Nanobody mutations against a cupin-superfamily mannose-6-phosphate isomerase

The nanobody covers a patch of β-strands and flanking loops on mannose-6-phosphate isomerase, a member of the cupin superfamily. This surface mixes leucines with charged, mostly acidic side chains.

Target: MTIDFKDHGKEPYVFNIEDATMKNKNFRTTIWTGEKLQVTLMTIPPGDDIGLEVHKGIDQFLRVESGKGLCQMGPSEDNLNFEKEVNAEDVILVPADTWHNVTTLGEEPLKIYSIYAGPDHKPGTVHKTHEDAENDPDEQ

Starting binder: EVQLVESGGGLVQAGESLRLSCAASGSVTILLGMGWYRQPPGKQREGVAAIFLGGFTDYAESVKGRFAISKANAKNTVYLQMNSLRPEDTAVYYCKVKFKSKSYWGQGTQVTVSS

This is the structural model for those sequences.
Amino acid sequence: MTIDFKDHGKEPYVFNIEDATMKNKNFRTTIWTGEKLQVTLMTIPPGDDIGLEVHKGIDQFLRVESGKGLCQMGPSEDNLNFEKEVNAEDVILVPADTWHNVTTLGEEPLKIYSIYAGPDHKPGTVHKTHEDAENDPDEQ
Amino acid sequence: EVQLVESGGGLVQAGESLRLSCAASGSVTILLGMGWYRQPPGKQREGVAAIFLGGFTDYAESVKGRFAISKANAKNTVYLQMNSLRPEDTAVYYCKVKFKSKSYWGQGTQVTVSS
């Protein structure tokens, strides 16, 4: 069945998130933005990462659908004192106001979906590459 | 601004060892991750080994047991000990470091392993 890769937010929407995450070709695709949740799909090439960031006031849930990564978290951008390898079917829970990054390990892409406890990105945001995300003025 | 200086490459015989080093300098405090990549002749660049702030390491399957990555945090320097070298390890080896949100690459050092 064909997945429609656009932001379906504020509408009732049912889809297979494993299938969507595995078929996603962008660094970030926003699939659903509501009042209290935002769902994004990410594909992170080998040797790349999701980007060091912090979400003020927002907890974040990430689930690894495919691949292997290293998760780093901590109280500041210079102190990521939590490090843990993550594999398919692992869940990463990032507390609000926690600096974090996930780096793809091995030779396969890391495929994840993420749920933010509140909208973090502009609705409908798509970044084809990590560089596009870094250059996006709305992500500053 | 971060500058990377790679050294230790060269020509060696199969079965011998080399040690690569990469020193990061400039406006750098703490590196979140450091690693080595290589580009064999006519092939795409591939990951070899990585070491992260807390000491976690990861290796390409083709080099496990032969290569060892390490770091000296006080010097912002990463090392790659390459033992039991094979002709297929011939490549330009690149250092990569992650500082804050950006990745920086070295200029590359040639490793040639003759049979």

All structures and binding effects here are inferred by computation rather than observed. Numbering is sequential along each chain, without an antibody scheme, and residues are the binder's unless assigned to the target. Each design is built on and compared with the reference, the best design so far, which is initially the starting binder.

Design 1. Gly54Arg + Phe56Arg alters CDR2, where Gly54 makes a backbone hydrogen bond to target Glu83 and Phe56 rests on target Leu70, Glu85 and Leu105. Modelling suggests much poorer binding. No reliable pose emerges. Despite the nearby glutamates, two long cations may suit the leucines poorly.

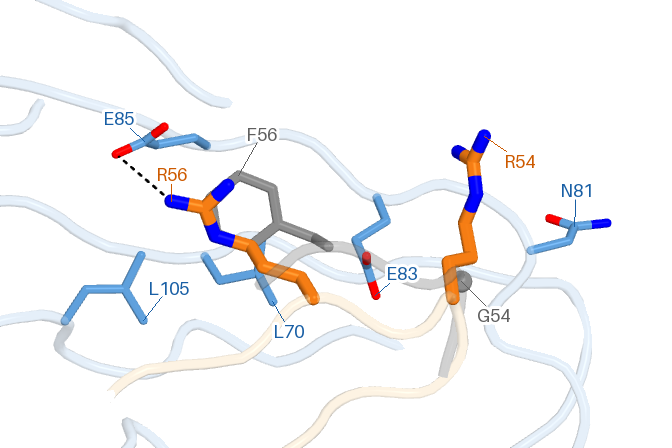
Gly54Arg + Phe56Arg near target Leu70, Glu83 and Leu105, with old side chains gray, new ones orange and target residues blue. Dashes in these pictures mark polar contacts in a single prediction; the description keeps to bonds found in a majority of the models.

Design 2. Ile30Val shortens a CDR1 residue that leans on target Asp78. The prediction is an improvement, and this becomes the reference. Valine keeps the same contact, so the contacts do not explain the gain.

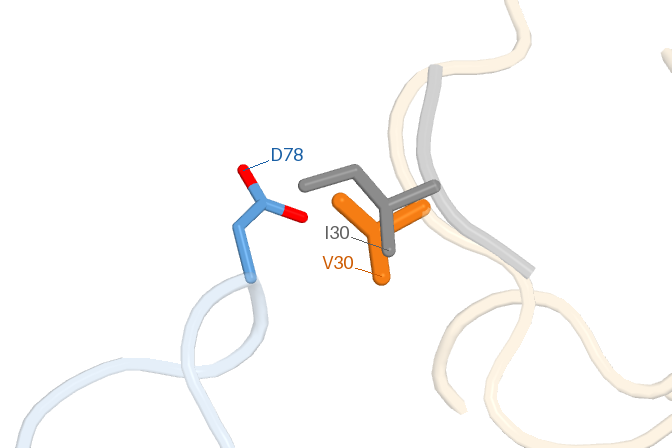
Ile30Val beside target Asp78.

Design 3. Phe52Leu + Asp58Arg replaces a CDR2 ring lying on target Leu70, Thr103 and Leu105, and an acid that pairs with target Lys68 and touches target Leu105. This binder is expected to bind far more weakly. It cannot be placed with confidence. Losing the ring and reversing the charge may both contribute.

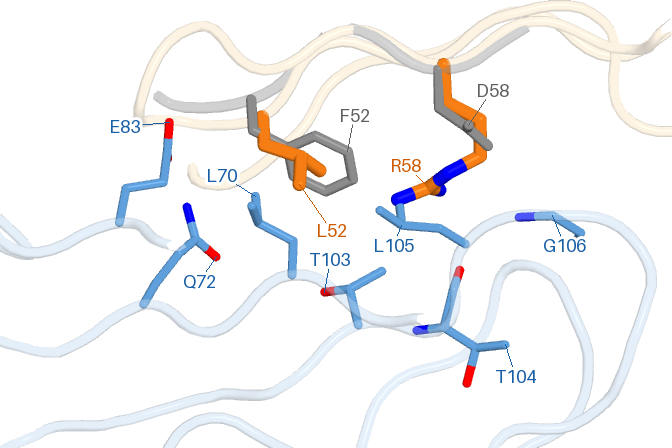
Phe52Leu + Asp58Arg overlaid on the reference pose, near target Leu70, Thr103 and Leu105.

Design 4. Phe56Leu + Ser101Asp changes the ring against target Leu70 and a CDR3 serine that grazes target Leu52 and Glu134. Predicted binding decreases. Leu56 reaches target Leu70 and Glu85, Asp101 stays marginal, and Leu32 loses target Leu52. The missing ring or the added acid near a glutamate could be responsible.

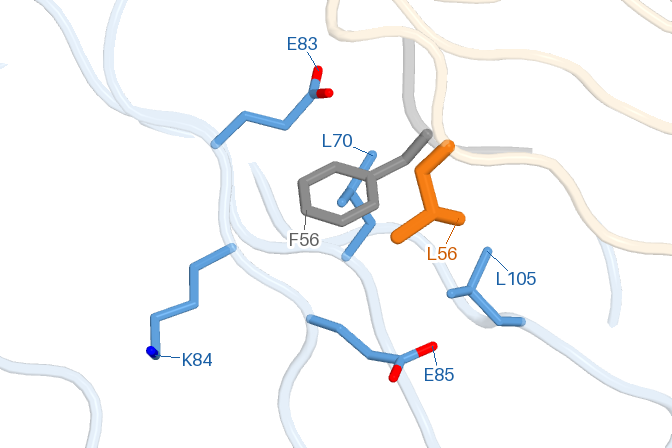
Phe56Leu among target Leu70, Glu85 and Leu105.

Design 5. Asp58Val + Lys100Tyr replaces the salt-bridge partners of target Lys68 and Glu77, respectively. With these mutations, the modelled complex is far less stable. Val58 still touches target Leu105 and Tyr100 meets target Glu134, but both bridges disappear, as do backbone hydrogen bonds from Leu32 and Leu53. New contacts, including a bridge from Lys98 to target Asp48, apparently cannot compensate.

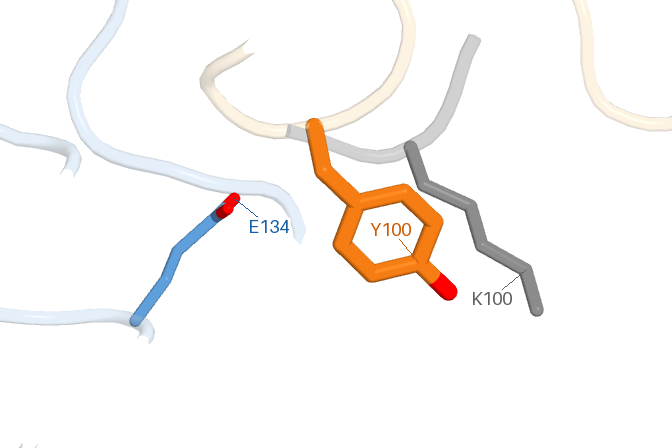
Lys100Tyr near target Glu134, with the reference overlaid on the new pose.

Design 6. Thr29Arg lengthens a CDR1 residue that only brushes target Asp78. The computed outcome is a steep decline. Arg29 gains a salt bridge to that aspartate, so the contacts leave the loss unexplained.

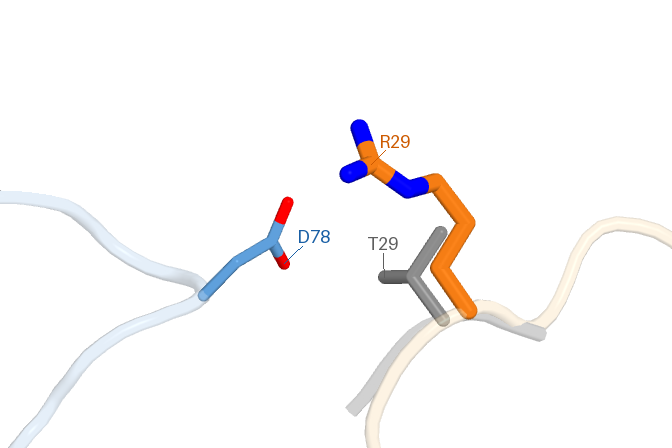
Thr29Arg beside target Asp78.

Design 7. Leu53Val + Gly54Leu changes two residues with backbone hydrogen bonds to target Glu83; Leu53 also touches target Leu80. Modelling suggests better binding, and both mutations join the reference. The hydrogen bonds persist, Val53 gives up target Leu80, and Leu54 lies across target Asn81, Phe82 and Glu83. Covering this strand plausibly helps, although neither mutation is made alone.

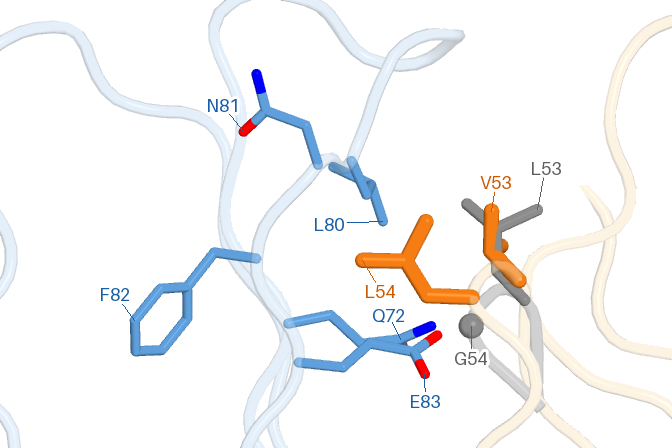
Leu53Val + Gly54Leu along target Leu80, Asn81, Phe82 and Glu83.

Design 8. Thr57Glu adds an acid at a CDR2 position with no lasting target contact. The prediction is a regression from the reference. Glu57 finds no partner either, and Thr29 loses a hydrogen bond to target Asp78. Repulsion from the acidic surface is one possible cause.

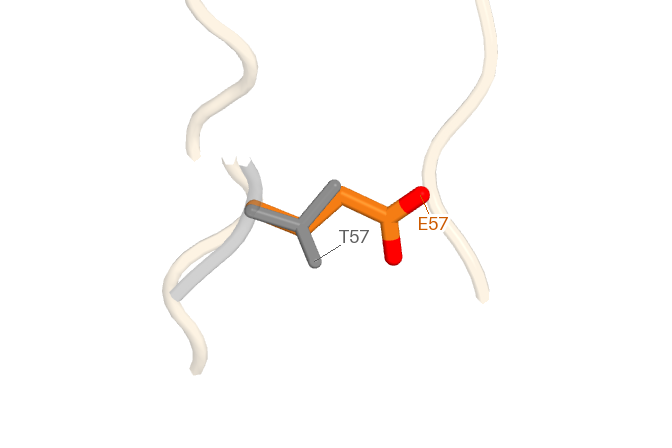
Thr57Glu, with no target residue close enough to draw.

Design 9. Val30Lys + Phe52Ser changes the valine on target Asp78 and the ring on target Leu70, Thr103 and Leu105. This binder is expected to bind much more weakly. Its placement is uncertain. Serine is probably too small and polar to cover the leucines, though the lysine may also matter.

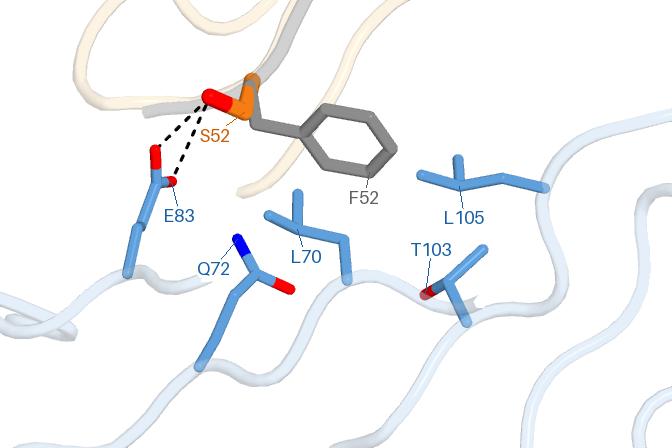
Phe52Ser near target Leu70, Thr103 and Leu105.

Design 10. Phe56Asn puts an amide in place of the ring covering target Leu70, Glu85 and Leu105. Predicted binding falls sharply. Asn56 keeps only target Leu70 of these and hydrogen-bonds to target Glu83. Asp58 trades its salt bridge for a bond to the backbone of target Gly106. The new polar bonds seem a poor substitute for broad nonpolar contact.

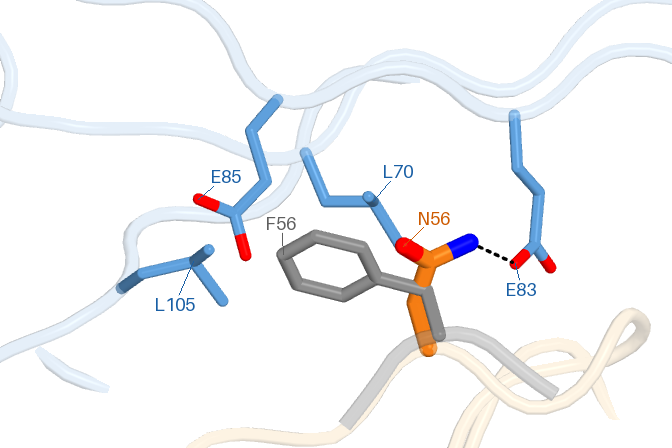
Phe56Asn among target Leu70, Glu83, Glu85 and Leu105.

Design 11. Phe99His + Ser101His alters CDR3, where Phe99 has no consistent partner and Ser101 skims target Glu134. With both histidines, the modelled complex is more stable, and the design becomes the reference. His101 settles against target Leu52 and hydrogen-bonds to its backbone, while His99 remains unengaged. The added contacts may explain the gain, but the two mutations are not separated.

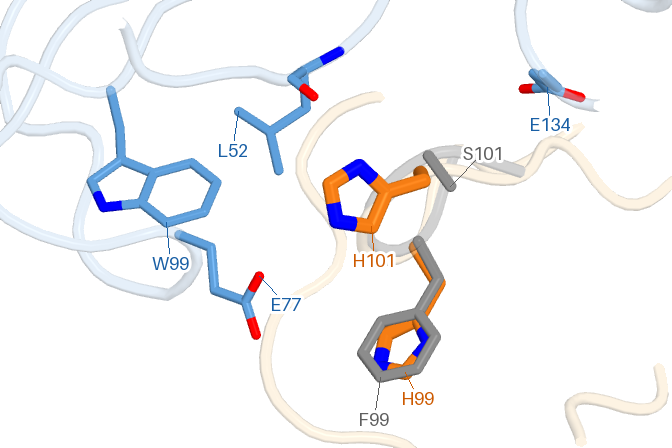
Phe99His + Ser101His near target Leu52, Glu77, Trp99 and Glu134.

Design 12. Leu54Asp replaces the side chain spanning target Asn81, Phe82 and Glu83. The computed outcome is a large decline. No dependable pose is found. Aspartate likely sacrifices nonpolar contact while bringing negative charge close to target Glu83.

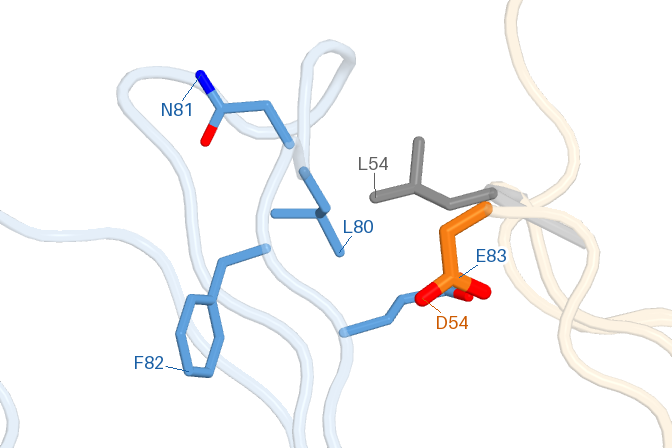
Leu54Asp overlaid on the reference pose, beside target Asn81, Phe82 and Glu83.

Design 13. Leu54Met + Phe56Trp changes that same leucine and the ring on target Leu70, Glu85 and Leu105. Modelling suggests far poorer binding. Met54 misses target Phe82, and Trp56 keeps the ring's neighbours but loses a backbone hydrogen bond to target Glu83. Both remain hydrophobic, so shape probably matters at one or both sites.

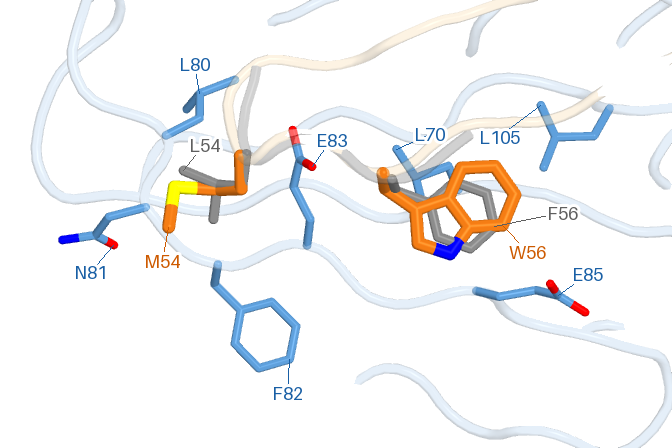
Leu54Met + Phe56Trp near target Leu70, Phe82, Glu83 and Leu105.

Design 14. Phe52Trp enlarges the ring on target Leu70, Thr103 and Leu105. The prediction is a major regression. Trp52 retains these contacts and adds target Gln72. Crowding is possible, but the contacts themselves show no cause.

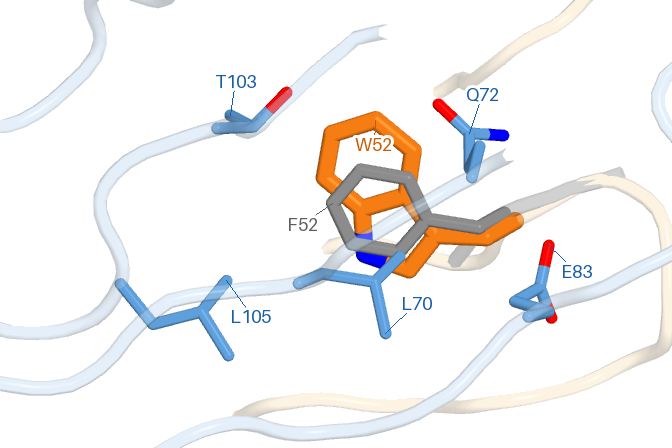
Phe52Trp among target Leu70, Gln72, Thr103 and Leu105.

Design 15. Leu54Ile moves the branch point of the side chain on target Asn81, Phe82 and Glu83. This binder is expected to bind more weakly. Ile54 keeps the backbone hydrogen bond but, like methionine, misses target Phe82, suggesting that leucine's shape fits this strand better.

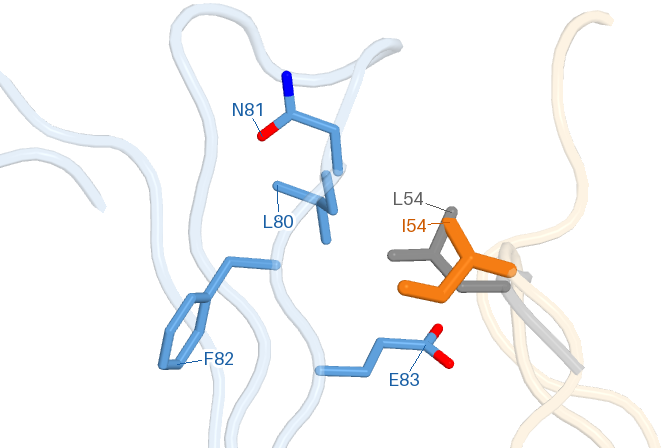
Leu54Ile beside target Asn81, Phe82 and Glu83.

Design 16. Phe52Asn + Lys98Asn removes the ring over target Leu70, Thr103 and Leu105 and the CDR3 lysine paired with target Asp49. Predicted binding drops greatly. The pose is unresolved. Short neutral amides probably replace neither the nonpolar cover nor the ion pair.

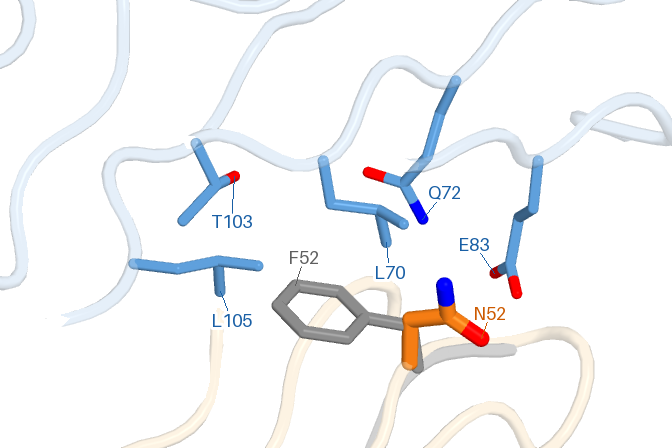
Phe52Asn overlaid on the reference pose, near target Leu70, Thr103 and Leu105.

Design 17. Asp58Arg, now alone, reverses the charge that pairs with target Lys68. With this mutation, the modelled complex is less stable. Arg58 still touches target Leu105, but the salt bridge is gone, as is the Phe56 backbone bond to target Glu83. The target lysine appears to prefer an acidic partner.

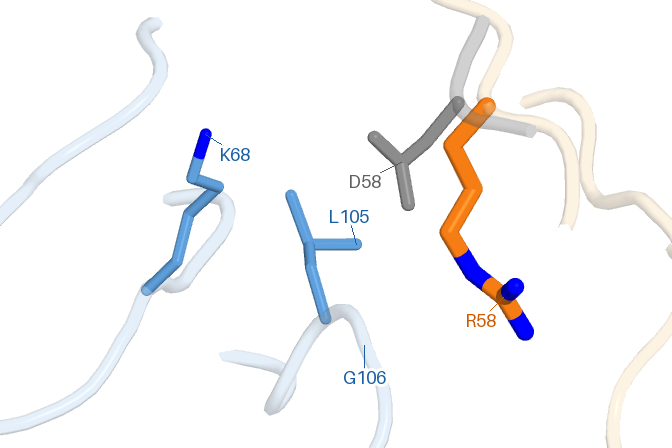
Asp58Arg near target Lys68, Leu105 and Gly106.

Design 18. Phe56Leu + Ser103Arg changes the ring on target Leu70, Glu85 and Leu105 and a CDR3 serine with no regular contact. The computed outcome is a steep decline. Leu56 retains only target Leu70, while Arg103 forms a salt bridge to target Asp48 and both touches and hydrogen-bonds to target His130. Losses at position 56 may outweigh these additions, though the arginine could carry its own cost.

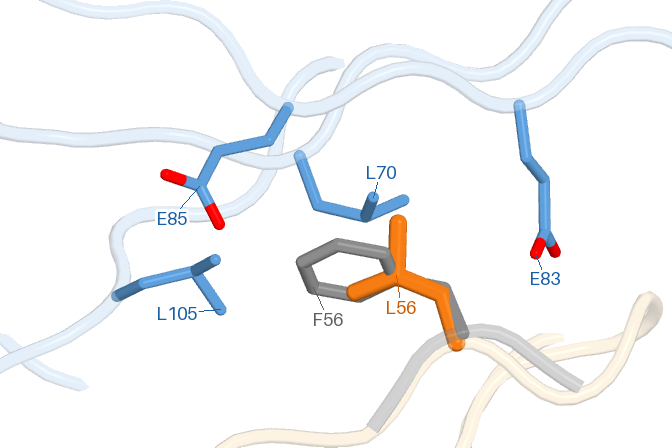
Phe56Leu near target Leu70, Glu83, Glu85 and Leu105.

The best overall is design 11, which carries Ile30Val + Leu53Val + Gly54Leu + Phe99His + Ser101His. It has a confidently modelled interface and is predicted to bind far better than the starting binder.

Final binder: EVQLVESGGGLVQAGESLRLSCAASGSVTVLLGMGWYRQPPGKQREGVAAIFVLGFTDYAESVKGRFAISKANAKNTVYLQMNSLRPEDTAVYYCKVKHKHKSYWGQGTQVTVSS

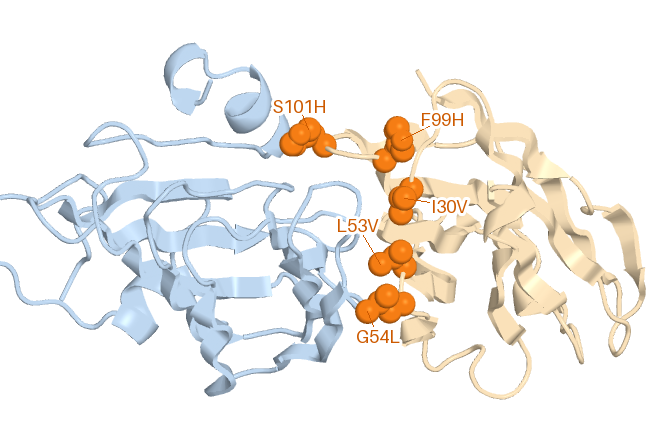
The final complex, with the target pale blue, the binder pale orange and side chains that differ from the start as orange spheres.

Against this target, the predictions favor a closely fitted hydrophobic CDR2: phenylalanine at 52 and 56 over target Leu70 and Leu105, leucine at 54 reaching target Phe82, and backbone hydrogen bonds to target Glu83. Around it they favor complementary charges, with Asp58 facing target Lys68, Lys98 facing target Asp49 and Lys100 facing target Glu77. Compact Thr29 and Val30 suit target Asp78, while Leu32 and His101, the latter introduced together with His99, cover target Leu52.

The predictions argue against smaller, larger or polar replacements for the two phenylalanines, acids at 54 or 57, and arginine at 29 or 58. An added salt bridge or hydrogen bond does not by itself ensure better predicted binding, especially when existing packing is lost.